The target was the arsenate-mycothiol transferase ArsC1.

Target sequence: MPDRAPHVVFVCARNGGKSQLAAALMRHDGGGAVAVSSAGTDPGTDLNALAVASLAELGIDVGDERPKPLTDDMVRAADLVVVLGAEAHVDGDRGVVVETWFTDEPSERGIDGMERMRLVRDDIRARVGELRGRLGGAA

Starting minibinder sequence: SRALRRNMRDMVEVMGMARRRGWPRRTQRHFRMFFVRAALRILARDRRKRAAGRSPDDGDDAADDNENF

The predicted pose of the binder on its target:
Amino acid sequence: MPDRAPHVVFVCARNGGKSQLAAALMRHDGGGAVAVSSAGTDPGTDLNALAVASLAELGIDVGDERPKPLTDDMVRAADLVVVLGAEAHVDGDRGVVVETWFTDEPSERGIDGMERMRLVRDDIRARVGELRGRLGGAA
Amino acid sequence: SRALRRNMRDMVEVMGMARRRGWPRRTQRHFRMFFVRAALRILARDRRKRAAGRSPDDGDDAADDNENF
Repeated sequence: MPDRAPHVVFVCARNGGKSQLAAALMRHDGGGAVAVSSAGTDPGTDLNALAVASLAELGIDVGDERPKPLTDDMVRAADLVVVLGAEAHVDGDRGVVVETWFTDEPSERGIDGMERMRLVRDDIRARVGELRGRLGGAA
Repeated sequence: SRALRRNMRDMVEVMGMARRRGWPRRTQRHFRMFFVRAALRILARDRRKRAAGRSPDDGDDAADDNENF
């Protein structure tokens, strides 16, 4: 019998795009089996409108989410911290497990706009699905 | 500049989607401000490049369209 739901924190630099995508997809696809939050190491001003639109295409609402800093309390509460991209860093020697995902960047092959955003979203969704399987949170 | 044209194209697409899907007016306002702020950032950057004798398109990278990404 599982104890409590594992807690995952998704982290990127600005917390307006990649970590918001990951958190929203984990929350939506996992049905509450995993406690999910997100944060930025250098948070921006607002959510990326293309990222939010890409979630809305799937019927996923981000609610009242805003970019927010990664706090010590968040790290202490987490069972796993997932860092998305090379721009953010979280010290793994604080007694928390840290994973780093180097997600697709379609602009490197000339893809931009919503097409780029959909590809990034889909890459993250696949990785989130794999993580859910490892955590035993499939429902 | 290429960056400014991309921003305008993306704004048209996202705002059109938001209107067609009936998204809340508060959400549409937030999207509009995101694109306005992005345009202002791009214009300021373009001015700095010109002042340094560079083309606005010098060093253009669509990944930089991700200010809040």

All structures and outcomes described here were computed from predicted complexes and their interfaces, and none was measured.

Step 1 introduced Asp65→Leu in helix 3 of the binder, where the aspartate had only grazed target Asn48. With this edit installed, the design was predicted to be an inferior binder, and the starting sequence remained the current lead. Leu65 lay against target Leu50 and hydrogen-bonded through its backbone to Asn48, while binder Asp10 and Val14 both lost contact with Leu50. In this background, the leucine may have gained its packing at the expense of helix 1.

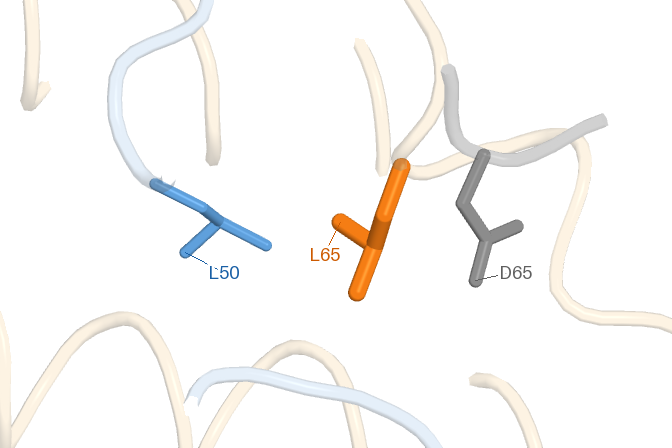
Asp65→Leu beside target Leu50, with the old side chain in gray, the new one in orange and the target residue in blue. Only one of the repeated predictions is pictured each time, with dashes for its possible hydrogen bonds; the text goes by what most predictions agree on, which may be fewer bonds.

Step 2 made the edit Arg6→Glu in helix 1, where the arginine had rested against target Asp112. In models of the complex, the variant bound less favorably than the current lead and was set aside. Glu6 placed a negative charge close to that aspartate, and binder Arg21 lost its hydrogen bond to the backbone of target Ala56. Repulsion between the two carboxylates was the likely cause.

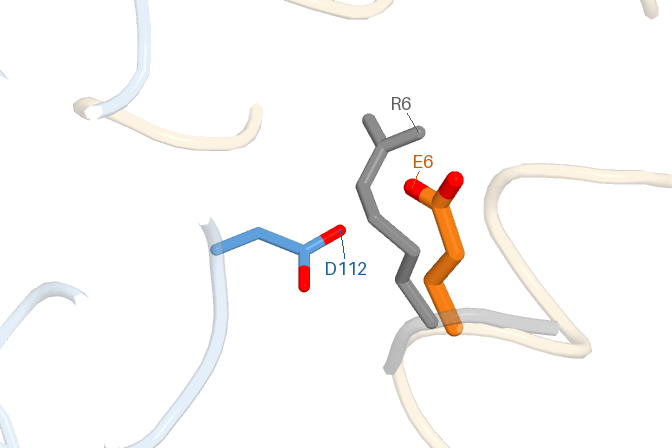
Arg6→Glu beside target Asp112.

Step 3 tested Phe31→Leu in helix 2, where the aromatic ring had contacted target Ala49 and Val52. The predicted interface was far better than that of the current lead, and the edit was carried forward. Leu31 settled against target Val52 and Ala53. Binder Arg21 gained a salt bridge to target Glu57, and binder Trp23 and Phe34 picked up packing, although the bridge from binder Glu13 to target Arg118 was among several contacts lost. The ring had probably been too bulky for this face of the target helix, and a smaller aliphatic side chain may have let the surrounding residues seat better.

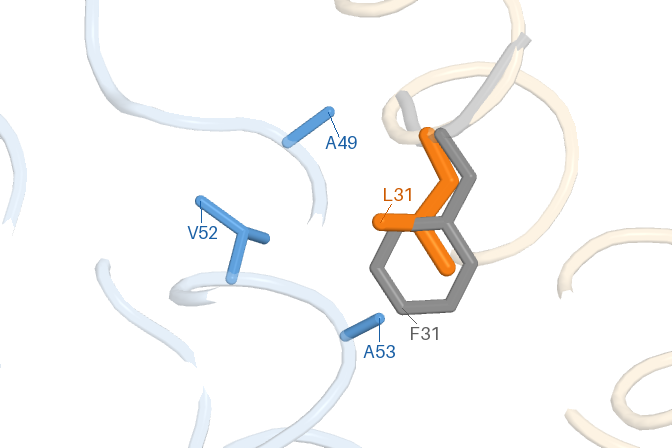
Phe31→Leu with target Ala49, Val52 and Ala53, the previous binder superimposed on the new pose.

Step 4 combined Arg9→His/Asn68→Thr. Arg9 in helix 1 had formed a salt bridge with target Asp112, and Asn68 in the terminal loop had touched target Asp46 and hydrogen-bonded to the backbone of Thr45. Under these edits, predicted binding was essentially unaffected, and neither was kept. His9 had no stable partner, and Thr68 only brushed target Arg14, Gly17 and Asn48. The lost polar contacts may have contributed little, or been offset by new packing between binder Arg41 and target Thr45.

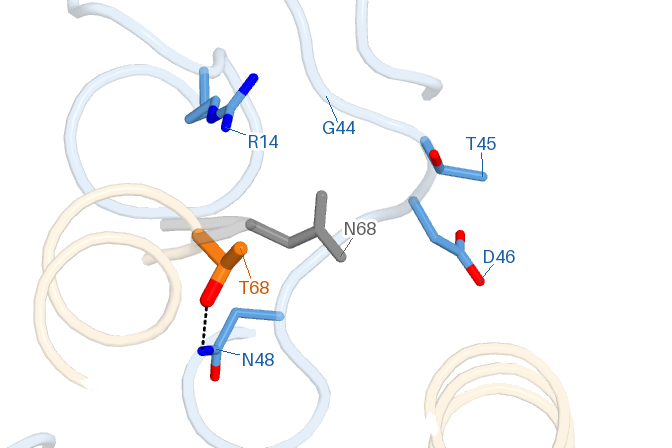
Asn68→Thr with target Arg14, Gly44, Thr45, Asp46 and Asn48.

Step 5 paired Leu31→Ile/Phe69→His. Leu31 had contacted target Val52 and Ala53. The terminal Phe69 had made backbone hydrogen bonds with target Gly17 and Lys18 and nestled among those residues, Asn48, Arg116, Met117 and Val120. Modelled binding was preserved, and the current lead stood. The pose shifted, placing Ile31 on target Ala49, while His69 met target Glu87 and bonded to the backbone of Ala13 and Arg14. The tail apparently had an alternative docking site, although the shift obscured the effect of each edit.

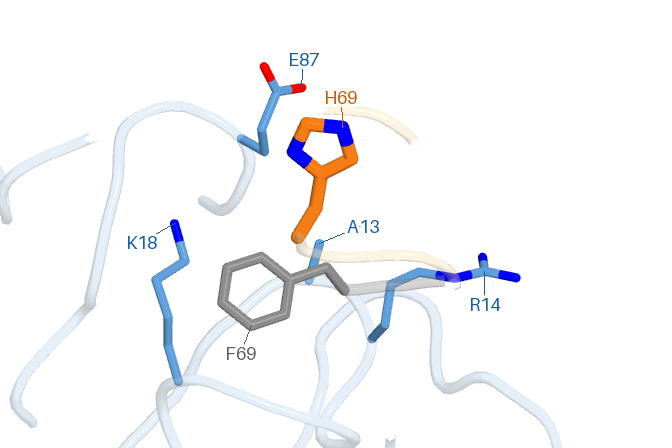
Phe69→His with target Ala13, Arg14, Lys18 and Glu87, the previous binder superimposed on the new pose.

Step 6 introduced Phe34→Met/Asp65→Leu. Phe34 in helix 2 had covered target Asp46, Leu47, Ala49 and Val52, whereas Asp65 had scarcely reached target Asn48. Carrying both edits, the binder formed a stronger predicted interaction and became the current lead. Met34 kept the three nonpolar partners but left Asp46, the Leu65 backbone hydrogen-bonded to target Arg116, and binder Trp23 regained target Ala53. Flexible methionine may have fitted the nonpolar patch better than a rigid ring. However, Leu65 made different contacts here than in step 1, where it had been unfavorable, so neither edit could be credited alone.

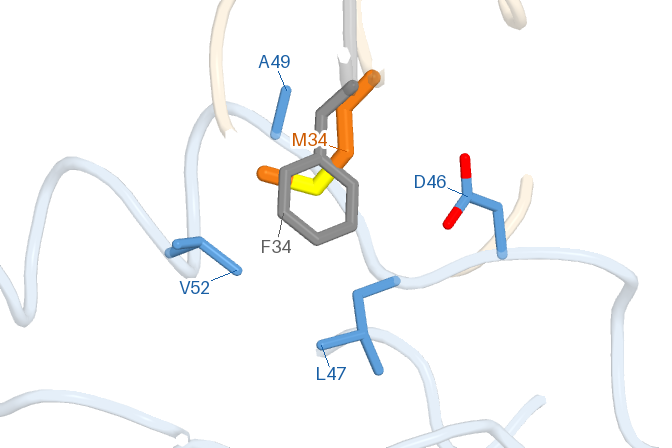
Phe34→Met with target Asp46, Leu47, Ala49 and Val52.

Step 7 made the edit Asp10→Asn in helix 1, at a position that leaned on target Leu50. With asparagine installed, the design was predicted to be an equivalent binder, and the edit was not retained. Asn10 touched the same leucine. The two side chains are similar in size and shape, which suggested that this contact did not depend on charge.

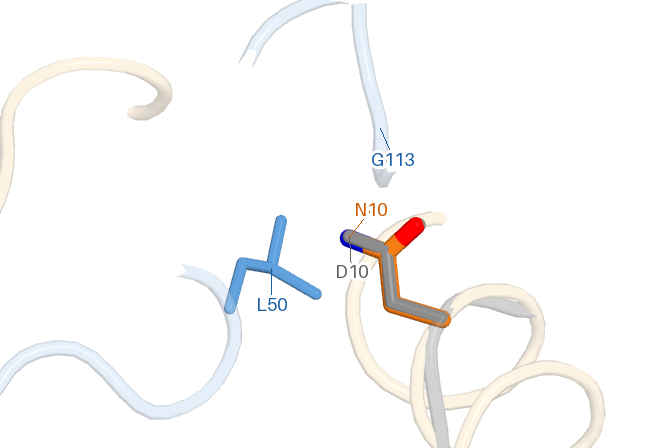
Asp10→Asn with target Leu50 and Gly113.

Step 8 tested Arg26→Thr in helix 2, where the arginine had formed salt bridges with target Asp61 and Asp64. In the computed complex, the variant bound about as favorably as the current lead, which stayed in place. The short, neutral Thr26 made no lasting contact with the target. Surface salt bridges often barely repay the cost of stripping water from their charges, which may explain why these two were dispensable.

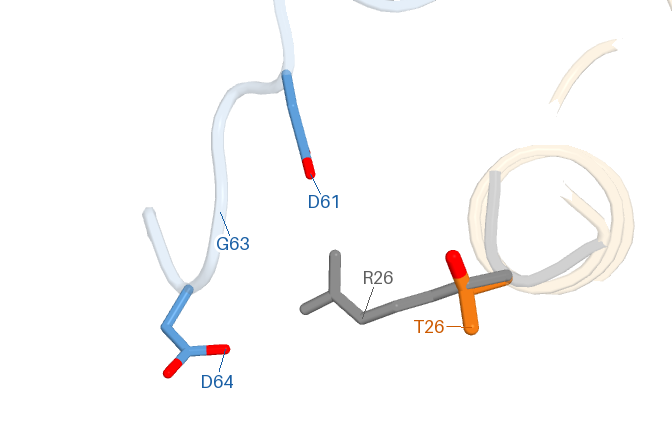
Arg26→Thr with target Asp61, Gly63 and Asp64.

Step 9 combined Asp10→Tyr/Arg37→Lys. Asp10 had touched target Leu50, and Arg37 in helix 2 had paired with target Asp46 while lying near the positive charge of target Arg66. The predicted interface was about equal to that of the current lead, and the pair was dropped. Tyr10 kept Leu50 and added packing and hydrogen bonds with target Asp112 and Gly113. Lys37 reproduced both the attraction and the repulsion of arginine, but binder Arg41 lost its salt bridge to target Asp46. Gains and losses may have cancelled.

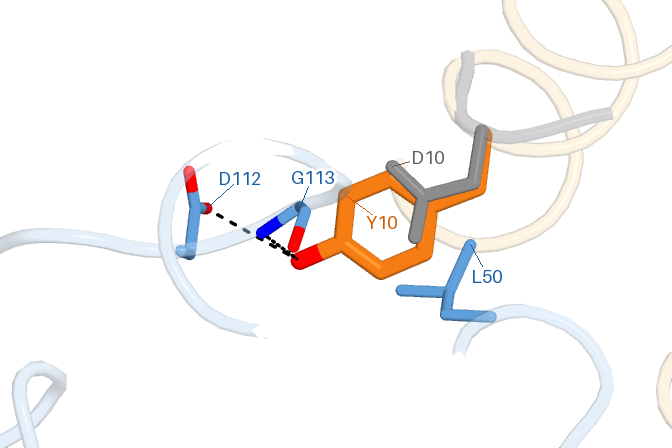
Asp10→Tyr with target Leu50, Asp112 and Gly113.

Step 10 introduced Arg21→Gln in helix 1, replacing a residue salt-bridged to target Glu57. Under this edit, computed binding was largely unchanged, and the current lead was retained. Gln21 found no consistent partner on the target. The bridge that had appeared in step 3 therefore seemed unlikely to have been the main source of that improvement.

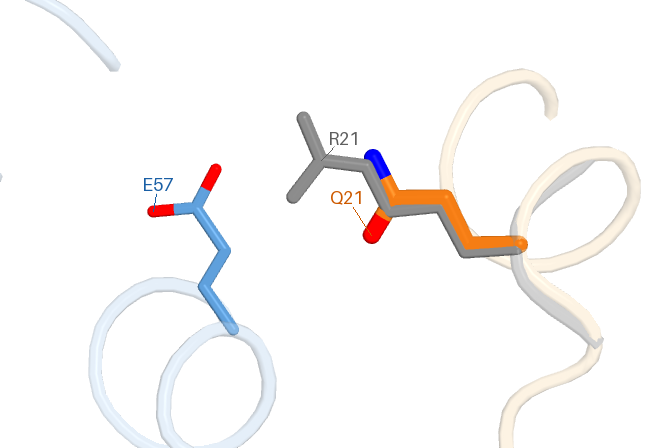
Arg21→Gln beside target Glu57.

Step 11 paired Glu13→Gly/Phe35→Leu. Glu13 in helix 1 had lain against target Met114, and Phe35 in helix 2 against target Ala49 and Leu50. Predicted binding was severely impaired, and both edits were discarded. Neither new residue held a contact with the target. Binder Arg9 also lost its salt bridge to target Asp112, and binder Met17 and Leu31 parted from target Glu57 and Ala53, respectively. Leucine may have been too short to replace the ring, and glycine may have loosened helix 1 as well as removing a side chain, but the two effects were not separated.

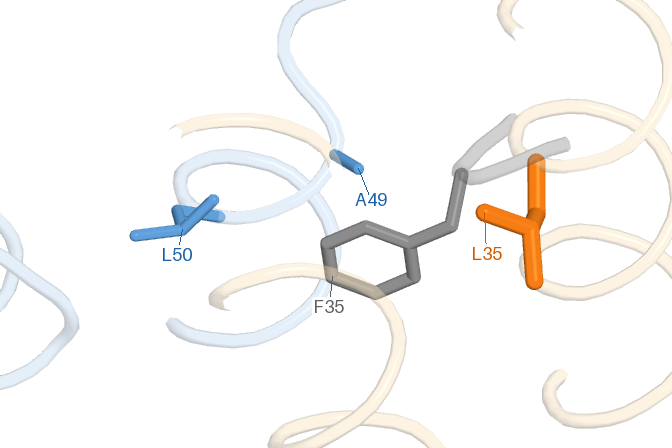
Phe35→Leu with target Ala49 and Leu50.

Step 12 tested Leu31→Val in helix 2, where the leucine had by then engaged target Ala49, Val52 and Ala53. Carrying valine, the binder formed a modelled interaction that roughly matched that of the current lead, so leucine stayed. Val31 only skimmed the same three residues. This tolerance suggested that the benefit at position 31 came more from removing the phenyl ring than from any particular contact made by leucine.

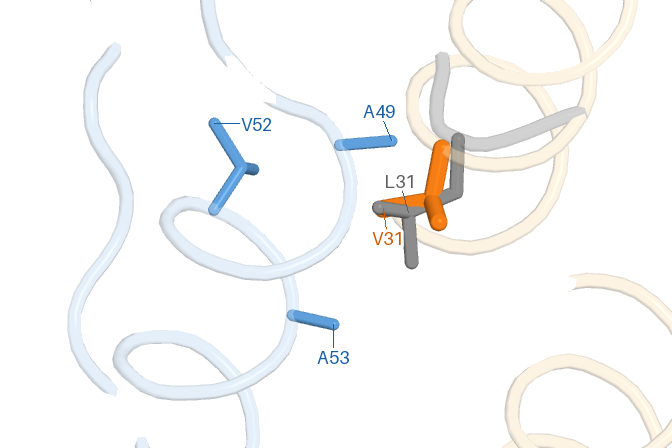
Leu31→Val with target Ala49, Val52 and Ala53.

Step 13 combined Trp23→His/Asn68→Thr. Trp23, in the loop between helices 1 and 2, had spanned target Ala53, Ala56 and Glu57, while Asn68 had engaged target Asp46 and the backbone of Thr45. With both edits installed, the design was predicted to be a poorer binder and was not kept. His23 reached only Ala56, and Thr68 made only glancing contacts. Binder Leu65 and Asn66 also lost their hydrogen bonds to target Arg116. Because Thr68 had been tolerated in step 4, the penalty may have come from histidine or from loosening two regions at once.

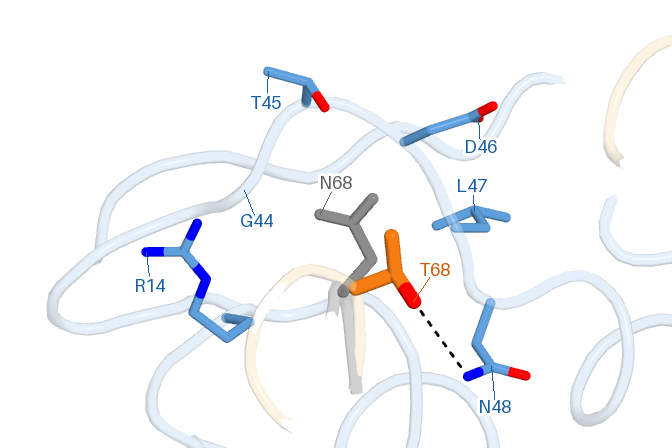
Asn68→Thr with target Arg14, Gly44, Thr45, Asp46, Leu47 and Asn48.

Step 14 made the edit Glu13→Thr in helix 1, where the glutamate had contacted target Met114. In models of the complex, the variant bound about as well as the current lead and did not replace it. The shorter Thr13 hardly reached the methionine, so close packing at this position appeared to be unnecessary.

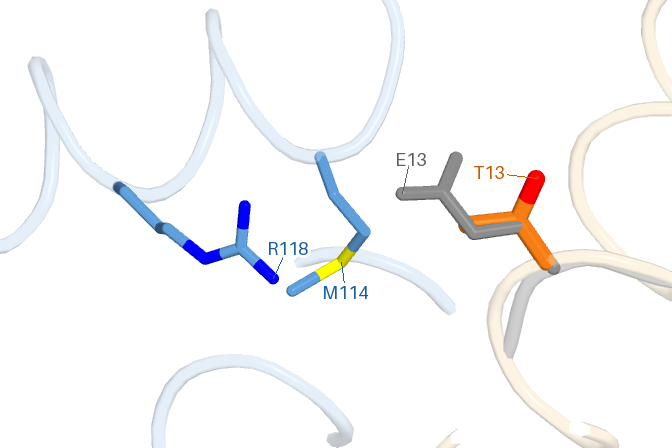
Glu13→Thr with target Met114 and Arg118.

Step 15 tested Glu13→Gln at the same contact with target Met114. The computed interface was on a par with that of the current lead, and glutamate was retained. Gln13 preserved the packing without the negative charge. Together with step 14, this suggested that the large loss in step 11 had arisen from Phe35→Leu, from the flexibility of glycine, or from both.

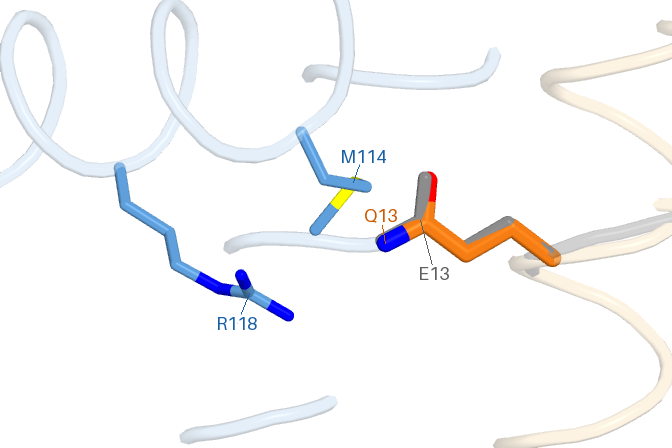
Glu13→Gln with target Met114 and Arg118.

Step 16 introduced Trp23→Tyr/Met34→Trp. Trp23 had covered target Ala53, Ala56 and Glu57, and Met34 had sat on target Leu47, Ala49 and Val52. Under these edits, predicted binding was worse, and the current lead was unchanged. Tyr23 retained only Ala56, whereas Trp34 kept all the partners of methionine and added target Asp46. A large ring beside that carboxylate, as with the earlier Phe34, may have been unfavorable, although a contribution from Tyr23 could not be excluded.

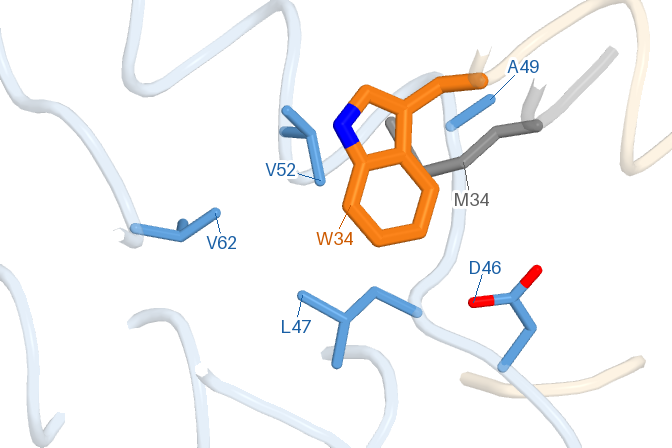
Met34→Trp with target Asp46, Leu47, Ala49, Val52 and Val62.

Step 17 tested Trp23→Val, removing the loop indole that had lain across target Ala53, Ala56 and Glu57. Modelled binding was maintained, and the edit was not adopted. Val23 touched only Ala56, but binder Met17 picked up target Ala53 and binder Glu13 formed a salt bridge with target Arg118. These gains may have compensated for the smaller side chain. Histidine and tyrosine had been reduced to the same contact, so lost packing at position 23 alone probably did not explain steps 13 and 16.

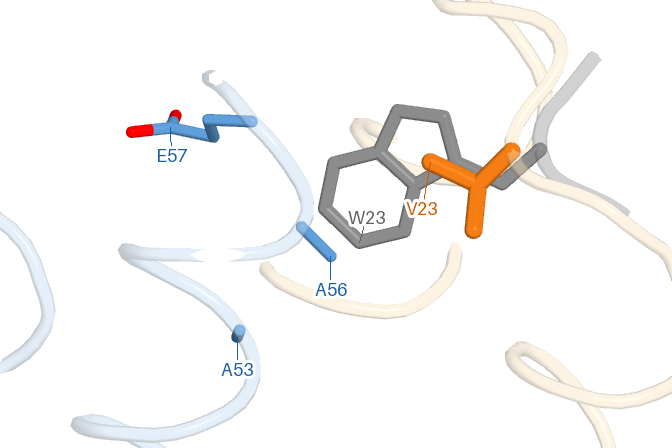
Trp23→Val with target Ala53, Ala56 and Glu57.

The best design overall was the lead established in step 6, carrying Phe31→Leu/Phe34→Met/Asp65→Leu. It was predicted to bind far better than the starting design, and its interface was modelled with confidence.

Final sequence: SRALRRNMRDMVEVMGMARRRGWPRRTQRHLRMMFVRAALRILARDRRKRAAGRSPDDGDDAADLNENF

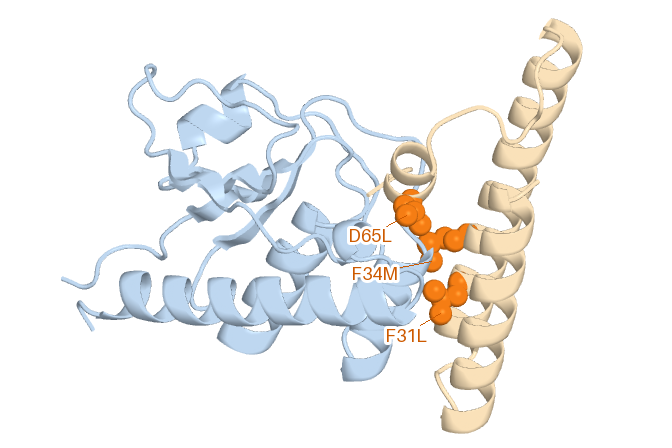
The whole final complex, with the target in pale blue, the binder in pale orange and the side chains that differ from the start as orange spheres.

Overall, the predictions favored nonpolar side chains of suitable size on binder helix 2, facing target Leu47, Ala49, Leu50, Val52 and Ala53. The clearest preference was at binder position 31, for an aliphatic residue such as leucine or valine over phenylalanine. Methionine appeared preferable to an aromatic ring at position 34, and phenylalanine to leucine at position 35, although both inferences rested on paired edits. Leu65 was favored only in the company of Leu31 and Met34.

Around this core, the predictions were more permissive. Binder position 10 accepted asparagine, position 13 threonine or glutamine, and position 23 valine, while the salt bridges of binder Arg21 and Arg26 could each be given up. The binder's tail reached target Gly17, Lys18 and Arg116 but seemed able to dock in more than one way. The models disfavored an acidic residue at binder position 6 near target Asp112, glycine at 13 combined with leucine at 35, histidine at 23 combined with threonine at 68, and tyrosine at 23 combined with tryptophan at 34. A good fit against the target's nonpolar helical face appeared to matter more than additional polar contacts at the rim.